Designing an antibody against GroES

The surface this antibody covers on GroES, a co-chaperonin from Katanobacteria, is a patch of short strands and loops, where charged side chains surround a tryptophan and a few aliphatic residues. The structures and outcomes here all come from computation, not from experiments.

Target: MASASKIKPLFDYLLVEPMQKDTTLPSGIVIPDTAKEKPLEGRVISVGSGKRDDSGNRIPMEIKAGDVVMFKKWGGTDIKLDGKDMLLIKEEDILAIVEG

Starting antibody Fv: VH: QVQLTESGPGLVAPSQSLSITCTVSGFTYTSYDDHWVRQPPGKGLEWLVVIWSDGSTYYNSALKSRLSISKDNSKSQVFLKMNSLQTDDTAMYYCARDGYKMYWGQGTTLTVSS VL: DIELTQSPATLSVTPGDSVSLSCRASQSIDDYLHWYQQKSHESPRLLIKYASTLASGIPSRFSGSGSGTDFTLSINSVETEDFGMYFCQQRYSYPDTFGGGTKLEIK

Backbone model:
């Protein structure tokens, strides 16, 4: 199904697919204080064009489609596309890009 | 849809041990952690323990000496064990899976009574 | 452990009233405060995440505000289905802790 690839997030939003059960992608960022909750991982499907600053200039996105990202628990808004749960998350709520 | 179902012994005598199983269905993601939370009758919620998908754990320090959490990923099950039960351990016991959103089971009642 | 103090313990209202419930943390937890509803014989249901963001499927009459130590859950025009227990949860640091709850009951 290609319905998710036809959704273009606005502003600084990302369309993120949560990591699937059978993936082998790394999840190894060490949390310095083990008393803190661990973030989630997902794959960026598409990105918005960036939000505008107070002067109307577009702030470029640093995250791009295909990136694997870490984000806060319950970050963003869930939406259903072709029976799959997907997430709309603001770039500012992304904690890191996972580099393999 | 995602479903969590707790099952346990219902009634247990003081000083015995509890074993409760949480069975998860319909969940396909690898980024999650599992929690146990209890609620004594007519009271609030008390968080007990978390186990992350990588097997690491964090226990409520007040109960740590009596609690053990484990899981069997091949059966999609999470297990809670609690030793040295007392009557004030009587409560509804919930499992919850915390993925991109929070999923709760319906709970299972434990009564500790002679 | 981070202690959460909810007030009032009980709030008696008539449907259509607007109400506010308070949760106070024993230390700053930034916006890591979440609100749950629990009806009799049901599992908790997440209402508000991160102090002010509505959870999926929650009616817009619910809203949350606050940061740091003082947090408020507001219900604009209470409906009969809203009666039950409400509690706050912090997830700033483990152990997760819950407030003692506020019972919203019909007057």
């Amino acid at each position: 199904m290609a319905s998710a690839s036809k959704i273009k997030p606005l502003f600084d939003y990302l369309l993120v697919e949560p990591m699937q059960k059978d993936t082998t992608l790394p999840s190894g960022i060490v949390i310095p204080d083990t008393a803190k909750e661990k973030p989630l991982e997902g794959r960026v499907i598409s990105v918005g064009s960036g939000k505008r600053d107070d002067s109307g200039n577009r702030i470029p996105m640093e995250i791009k489609a295909g990136d694997v990202v870490m984000f806060k628990k319950w970050g963003g808004t869930d939406i259903k596309l072709d029976g799959k749960d997907m997430l709309l998350i603001k770039e500012e709520d992304i904690l890191a890009i996972v580099e393999g | 849809q995602v479903q969590l179902t707790e099952s346990g012994p219902g009634l247990v005598a003081p000083s015995q041990s509890l074993s409760i199983t949480c069975t998860v269905s319909g969940f396909t993601y690898t980024s999650y952690d599992d929690h146990w939370v209890r609620q004594p009758p007519g009271k609030g919620l008390e968080w007990l323990v978390v186990i992350w998908s990588d097997g690491s754990t964090y226990y409520n320090s007040a109960l740590k000496s009596r609690l053990s959490i484990s899981k069997d990923n091949s059966k999609s099950q999470v297990f809670l064990k609690m030793n040295s039960l007392q009557t004030d351990d009587t409560a509804m016991y919930y499992c919850a899976r915390d993925g991109y959103k929070m999923y709760w089971g319906q709970g299972t009642t434990l009564t500790v009574s002679s | 452990d981070i202690e959460l103090t909810q007030s009032p313990a009980t709030l008696s209202v008539t449907p259509g009233d607007s109400v506010s419930l308070s949760c106070r943390a024993s230390q700053s937890i930034d916006d890591y405060l979440h609100w749950y509803q629990q009806k009799s014989h049901e599992s908790p249901r997440l209402l508000i995440k991160y102090a002010s963001t509505l959870a999926s499927g929650i009616p817009s009459r619910f809203s949350g505000s606050g940061s740091g130590t003082d947090f408020t859950l507001s219900i604009n025009s209470v409906e009969t289905e809203d009666f039950g227990m409400y509690f706050c949860q912090q997830r700033y640091s483990y152990p997760d802790t819950f407030g003692g709850g506020t019972k919203l009951e019909i007057k």

H: marks heavy-chain residues, L: marks light-chain residues, and unprefixed residues are the target's. Numbering is sequential along each chain. Each mutant is built from, and compared with, the best design so far, called the baseline.

Does L:Lys49 to Gln compromise binding relative to the baseline? Prediction: Yes, it does. This framework lysine lies against Trp74 and hydrogen-bonds to the backbone of Trp74 and Gly76. The mutant has no reliable pose, but the shorter, neutral glutamine may struggle to do both jobs.

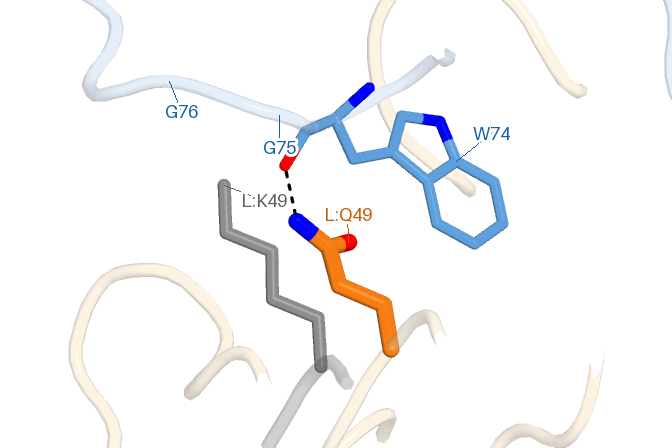
L:Lys49 to Gln beside Trp74 and Gly76, with the old side chain gray, the new one orange and the target blue. Here and below, any dashes link polar atoms that lie close in one sampled model; the text follows the consensus of the predictions, so the two can differ.

If a mutant with H:Ser56 to Thr and L:Arg91 to Ser were built, would it beat the baseline? Prediction: Probably not; it would fall far short. In CDR-H2, the serine hydrogen-bonds to Lys38. In CDR-L3, the arginine pairs with Glu37 and rests on Trp74. Losing the arginine seems costly, though the mutations are untested separately and the new pose is uncertain.

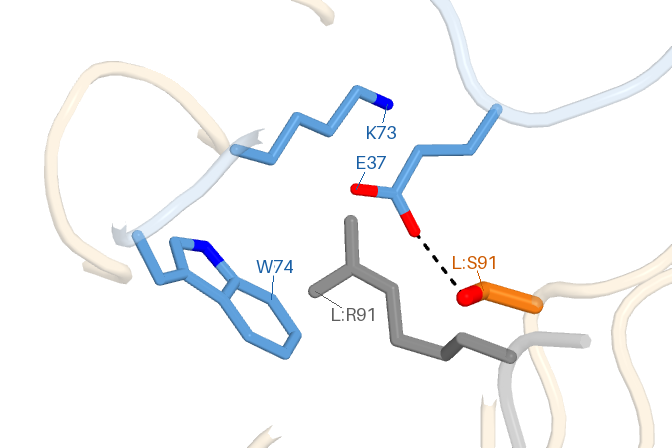
L:Arg91 to Ser, with Glu37, Lys73 and Trp74.

Would H:Thr28 to Tyr with L:Tyr92 to Leu make the binder better? Prediction: Probably not; it looks worse. The CDR-H1 threonine hydrogen-bonds to Gln20 and the Lys21 backbone, while L:Tyr92 only grazes Lys36. With no dependable pose, the cause stays unclear.

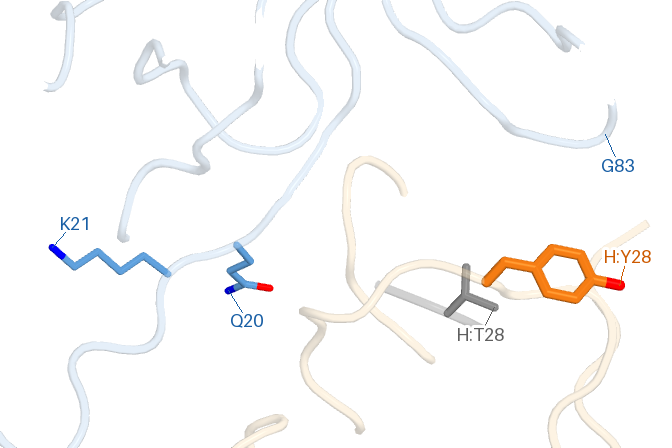
H:Thr28 to Tyr, with Gln20 and Lys21.

Does H:Ser56 to Tyr weaken binding? Prediction: Yes, it weakens it. The mutant cannot be placed with confidence, but a large ring may fit poorly where the small serine bonds to Lys38.

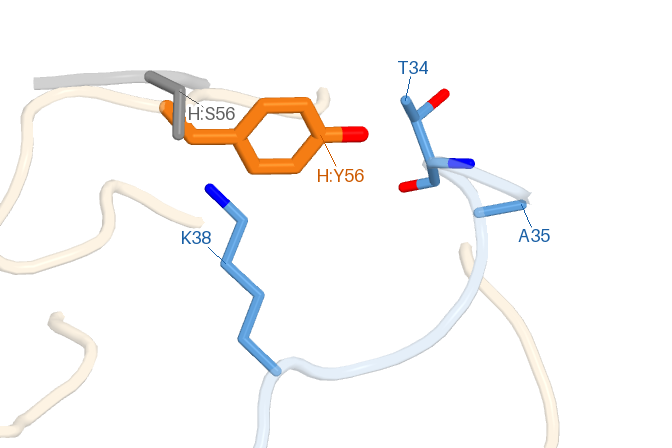
H:Ser56 to Tyr laid onto the baseline pose, with Thr34, Ala35 and Lys38.

Would a mutant carrying H:Lys101 to Ile and L:Tyr92 to Asp outperform the baseline? Prediction: Probably not; it would fall short. The CDR-H3 lysine forms a salt bridge with Asp78, which isoleucine cannot do. That is a plausible cost, but the pose is unresolved and the new aspartate could contribute.

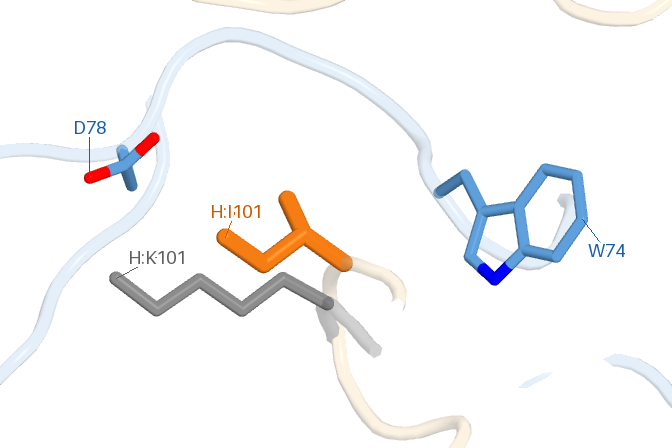
H:Lys101 to Ile, with Trp74 and Asp78.

Would L:Tyr50 to Arg improve the binder? Prediction: Probably not; it looks worse. This CDR-L2 ring lies along Lys72, Lys73 and Trp74 and hydrogen-bonds to the Lys73 backbone. No clear pose emerges, though the two lysines may repel an added positive charge.

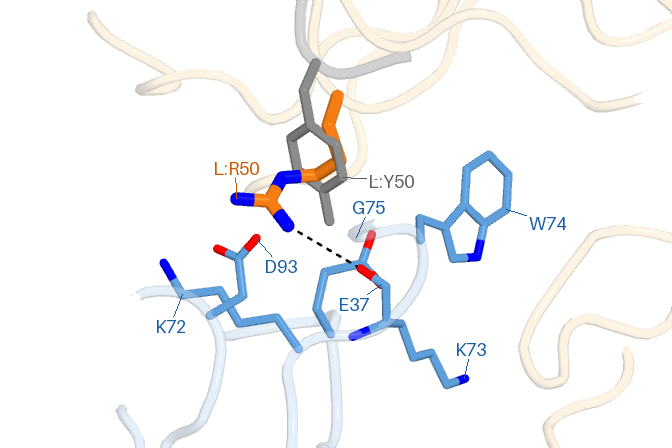
L:Tyr50 to Arg, with Glu37, Lys72, Lys73 and Trp74.

Does H:Ser31 to Asn with H:Ser56 to Asp compromise binding? Prediction: No, it's an improvement. In CDR-H1, the asparagine keeps the serine's contact with Leu40 and reaches Glu41, hydrogen-bonding to its backbone. The aspartate turns the hydrogen bond with Lys38 into a salt bridge. Either could explain the gain, and both enter the baseline.

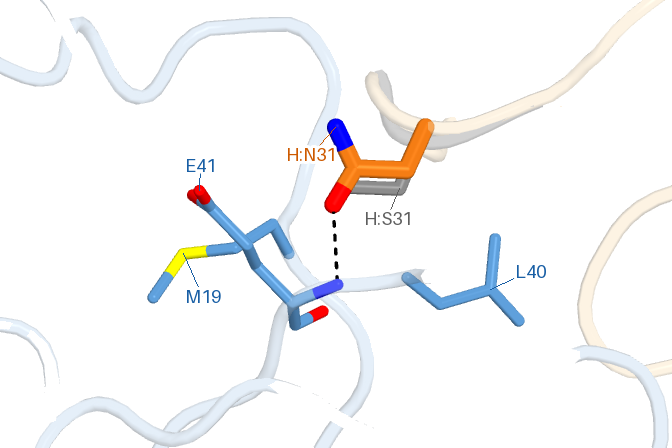
H:Ser31 to Asn, with Met19, Leu40 and Glu41.

If H:Tyr32 to Ser were built, would it bind better than the baseline? Prediction: Probably not; it would trail by a wide margin. The tyrosine only brushes Lys73, and serine makes no lasting contact. However, H:Asn31 loses Leu40 and the bond to Glu41, and H:Thr28 loses its backbone bond to Lys21. The ring probably holds CDR-H1 in shape.

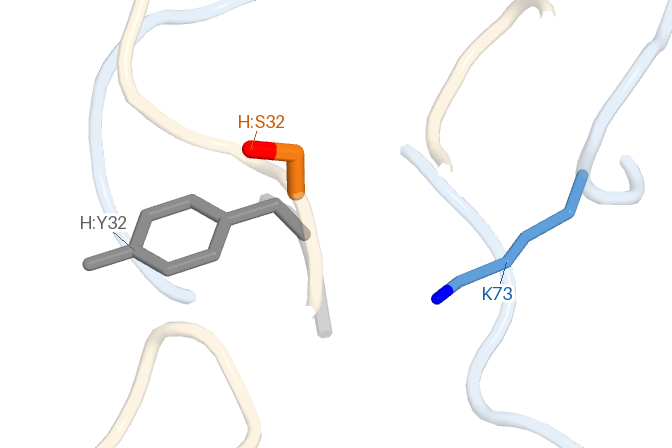
H:Tyr32 to Ser, with Lys73.

Would H:Tyr58 to Phe make the binder better? Prediction: Probably not; it looks about the same. Either ring sits against Ala35 from CDR-H2, so the hydroxyl appears dispensable. The baseline keeps tyrosine.

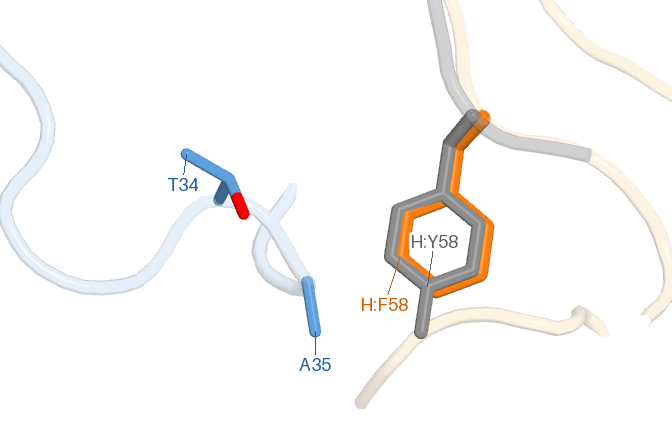
H:Tyr58 to Phe, with Thr34 and Ala35.

Does H:Tyr100 to Lys with L:Tyr50 to His impair binding? Prediction: Yes, severely. H:Tyr100 in CDR-H3 covers Pro18 and Leu87 and hydrogen-bonds to Asp85. L:Tyr50 now touches Lys72 and bonds to Glu37 and the Lys73 backbone. The mutant's pose is unreliable, but both replacements offer less hydrophobic surface, which may matter.

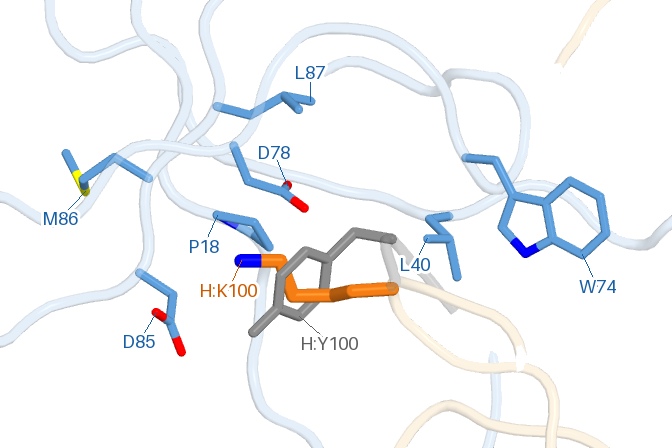
H:Tyr100 to Lys, with Pro18, Asp85 and Leu87.

Assuming H:Tyr100 to Arg and L:Tyr32 to Gly were combined, would the mutant beat the baseline? Prediction: Probably not; it would fall short. Arginine gains a salt bridge with Asp78 and bonds to the backbone of Lys73 and Gly75, but abandons Pro18, Asp85 and Leu87. Glycine gives up the CDR-L1 tyrosine's faint contacts with Glu37 and Lys72, and CDR-H1 bonds shift too. The new polar contacts apparently cannot offset the combined losses.

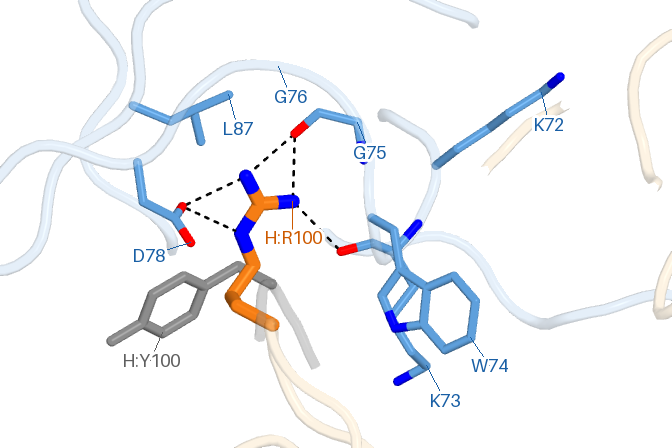
H:Tyr100 to Arg, with Lys73, Gly75, Asp78 and Leu87.

Would H:Asp98 to Tyr give a better binder? Prediction: Probably not; it looks much worse. Although close to the like-charged Glu37, this CDR-H3 aspartate forms a salt bridge with Lys73 and a hydrogen bond with Trp74. The mutant finds no convincing pose; a bulky, neutral ring likely disrupts that arrangement.

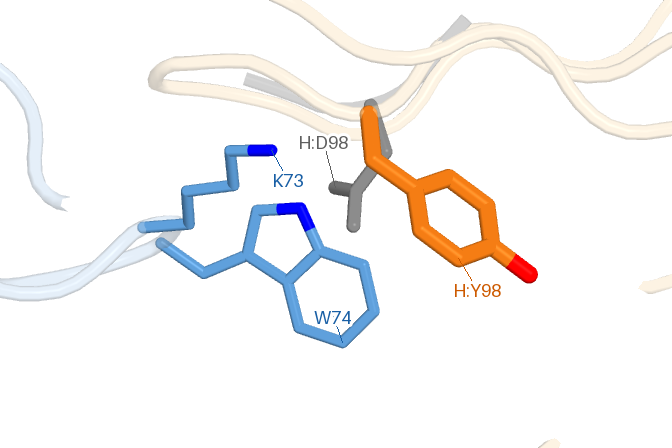
H:Asp98 to Tyr, with Lys73 and Trp74.

Does H:Gly99 to Phe compromise binding? Prediction: No, it improves it. Glycine in CDR-H3 hardly reaches Leu40, Lys73 or Trp74, whereas phenylalanine settles against Pro18 and Leu40, probably filling unused hydrophobic space. H:Asn31 gains a bond to Asp22 and L:Asp31 pairs with Lys72, while H:Thr28 and H:Thr30 lose hydrogen bonds. Phenylalanine joins the baseline.

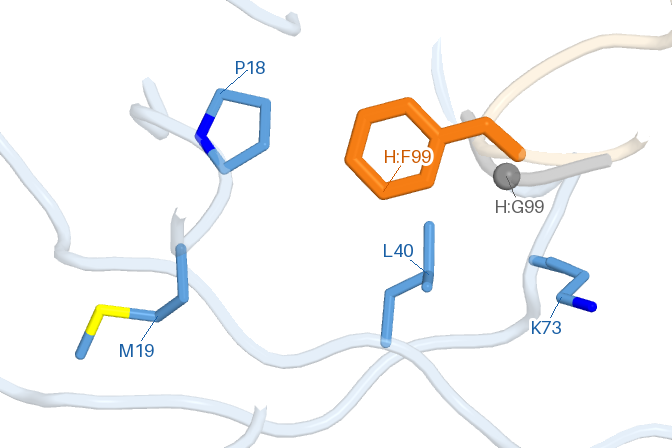
H:Gly99 to Phe, with Pro18, Met19 and Leu40.

Would a mutant with H:Lys101 to Tyr and L:Arg91 to Leu surpass the baseline? Prediction: Probably not; it would be far weaker. The lysine's salt bridge with Asp78 is no longer possible, and the arginine lying on Trp74 is gone. Without a trustworthy pose, the two effects cannot be separated, but both positions also featured in earlier setbacks.

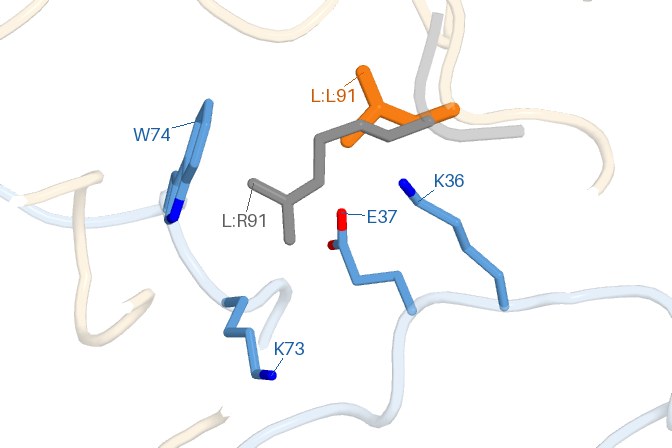
L:Arg91 to Leu laid onto the baseline pose, with Glu37, Lys73 and Trp74.

Would H:Phe99 to Ser make the binder better? Prediction: Probably not; it looks worse. Like glycine before it, serine only skims Leu40, Lys73 and Trp74, and the packing against Pro18 disappears. H:Asn31 also loses its bond to Asp22. This supports the idea that the position needs hydrophobic bulk.

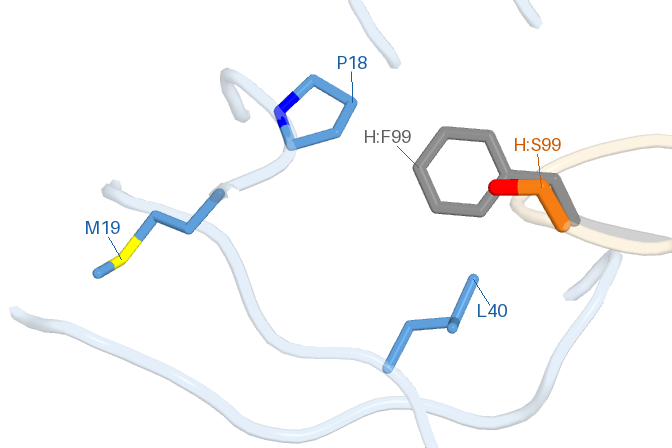
H:Phe99 to Ser, with Pro18, Met19 and Leu40.

Does H:Trp52 to Lys with L:Tyr50 to Phe weaken binding? Prediction: No, it strengthens it. In CDR-H2, tryptophan's packing against Lys38 gives way to a salt bridge with Glu37, despite nearby Lys73. Phenylalanine sheds the tyrosine's hydrogen bonds but stays against Lys72 and Trp74, suggesting the ring is what counts. L:Ser56 also gains a bond to the Asp78 backbone. Neither mutation can claim the gain alone, and both are carried forward.

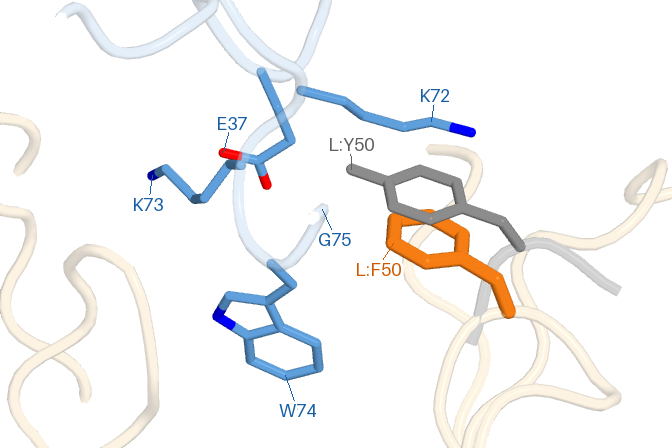
L:Tyr50 to Phe, with Glu37, Lys72 and Trp74.

If H:Thr30 to Gln were built, would it beat the baseline? Prediction: Probably not; they'd be about even. This CDR-H1 residue keeps its backbone bond with Gln20 and trades a side-chain bond there for contact with Lys21, seemingly a fair exchange. Threonine stays.

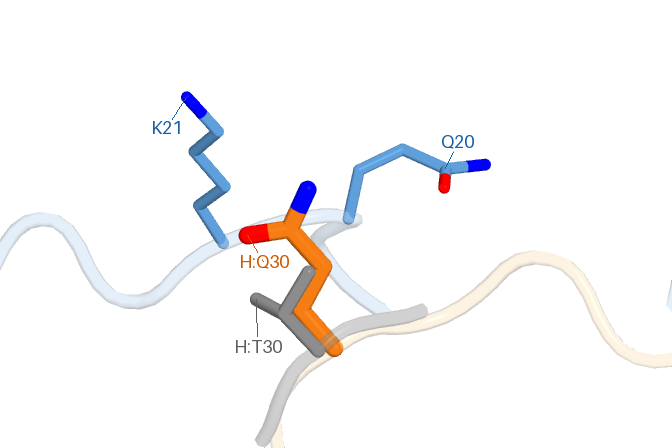
H:Thr30 to Gln, with Gln20 and Lys21.

Would H:Thr30 to Asn with H:Tyr103 to Phe improve the binder? Prediction: Probably not; it looks essentially unchanged. Asparagine leaves Gln20 to touch Lys21 and bond to its backbone, while either CDR-H3 ring merely grazes Asp85. Neither mutation is kept.

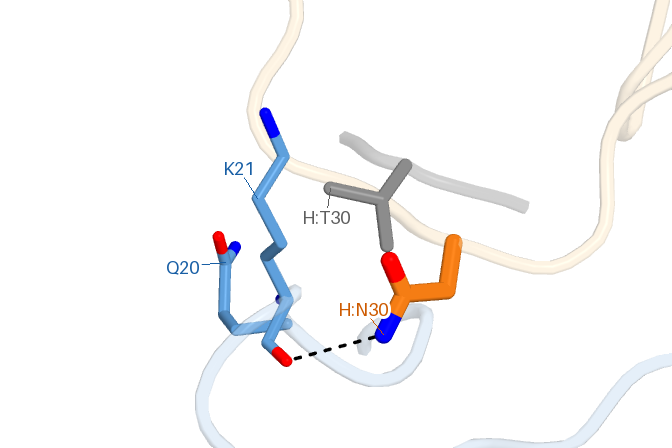
H:Thr30 to Asn, with Gln20 and Lys21.

The best design carries H:Ser31 to Asn, H:Trp52 to Lys, H:Ser56 to Asp, H:Gly99 to Phe and L:Tyr50 to Phe. It is predicted to bind far better than the starting antibody, with moderate confidence in the modelled interface.

Final design: VH: QVQLTESGPGLVAPSQSLSITCTVSGFTYTNYDDHWVRQPPGKGLEWLVVIKSDGDTYYNSALKSRLSISKDNSKSQVFLKMNSLQTDDTAMYYCARDFYKMYWGQGTTLTVSS VL: DIELTQSPATLSVTPGDSVSLSCRASQSIDDYLHWYQQKSHESPRLLIKFASTLASGIPSRFSGSGSGTDFTLSINSVETEDFGMYFCQQRYSYPDTFGGGTKLEIK

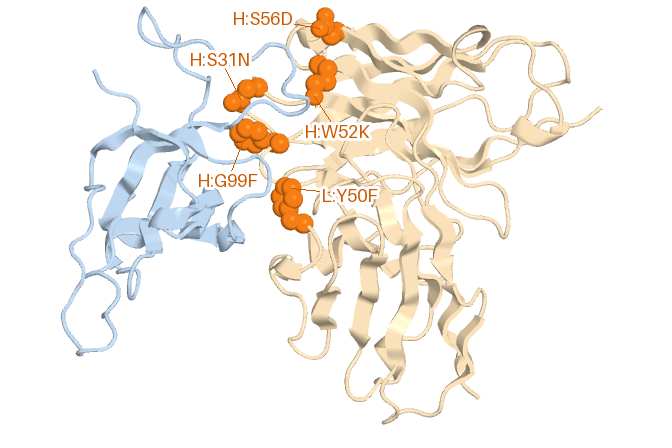
The final complex, with the target pale blue, the binder pale orange and the changed side chains as orange spheres.

The predictions favor a binder that covers this target's hydrophobic spots and pairs with the charges around them. Pro18, Leu40 and Leu87 suit aromatic rings, supplied by H:Phe99 and H:Tyr100. Trp74 is enclosed by H:Met102, L:His34, L:Leu46, L:Lys49, L:Phe50 and L:Arg91. Lys73 takes acidic partners at H:Asp33 and H:Asp98, while Glu37 takes basic ones at H:Lys52 and L:Arg91, and Asp78 pairs with H:Lys101. Polar residues at H:Thr30 and H:Asn31 meet Gln20 and Asp22. The salt bridge from H:Asp56 to Lys38 does not persist in the final model, so its value is less certain.

The predictions argue against shrinking H:Phe99 or the supporting H:Tyr32, shortening and neutralizing L:Lys49, putting tyrosine at H:Asp56 or H:Asp98, and placing arginine at L:Phe50. Replacing H:Tyr100, H:Lys101 or L:Arg91 also looks risky, though each was changed only alongside another mutation. H:Thr30 and the hydroxyls of H:Tyr58 and H:Tyr103 appear to leave room for variation.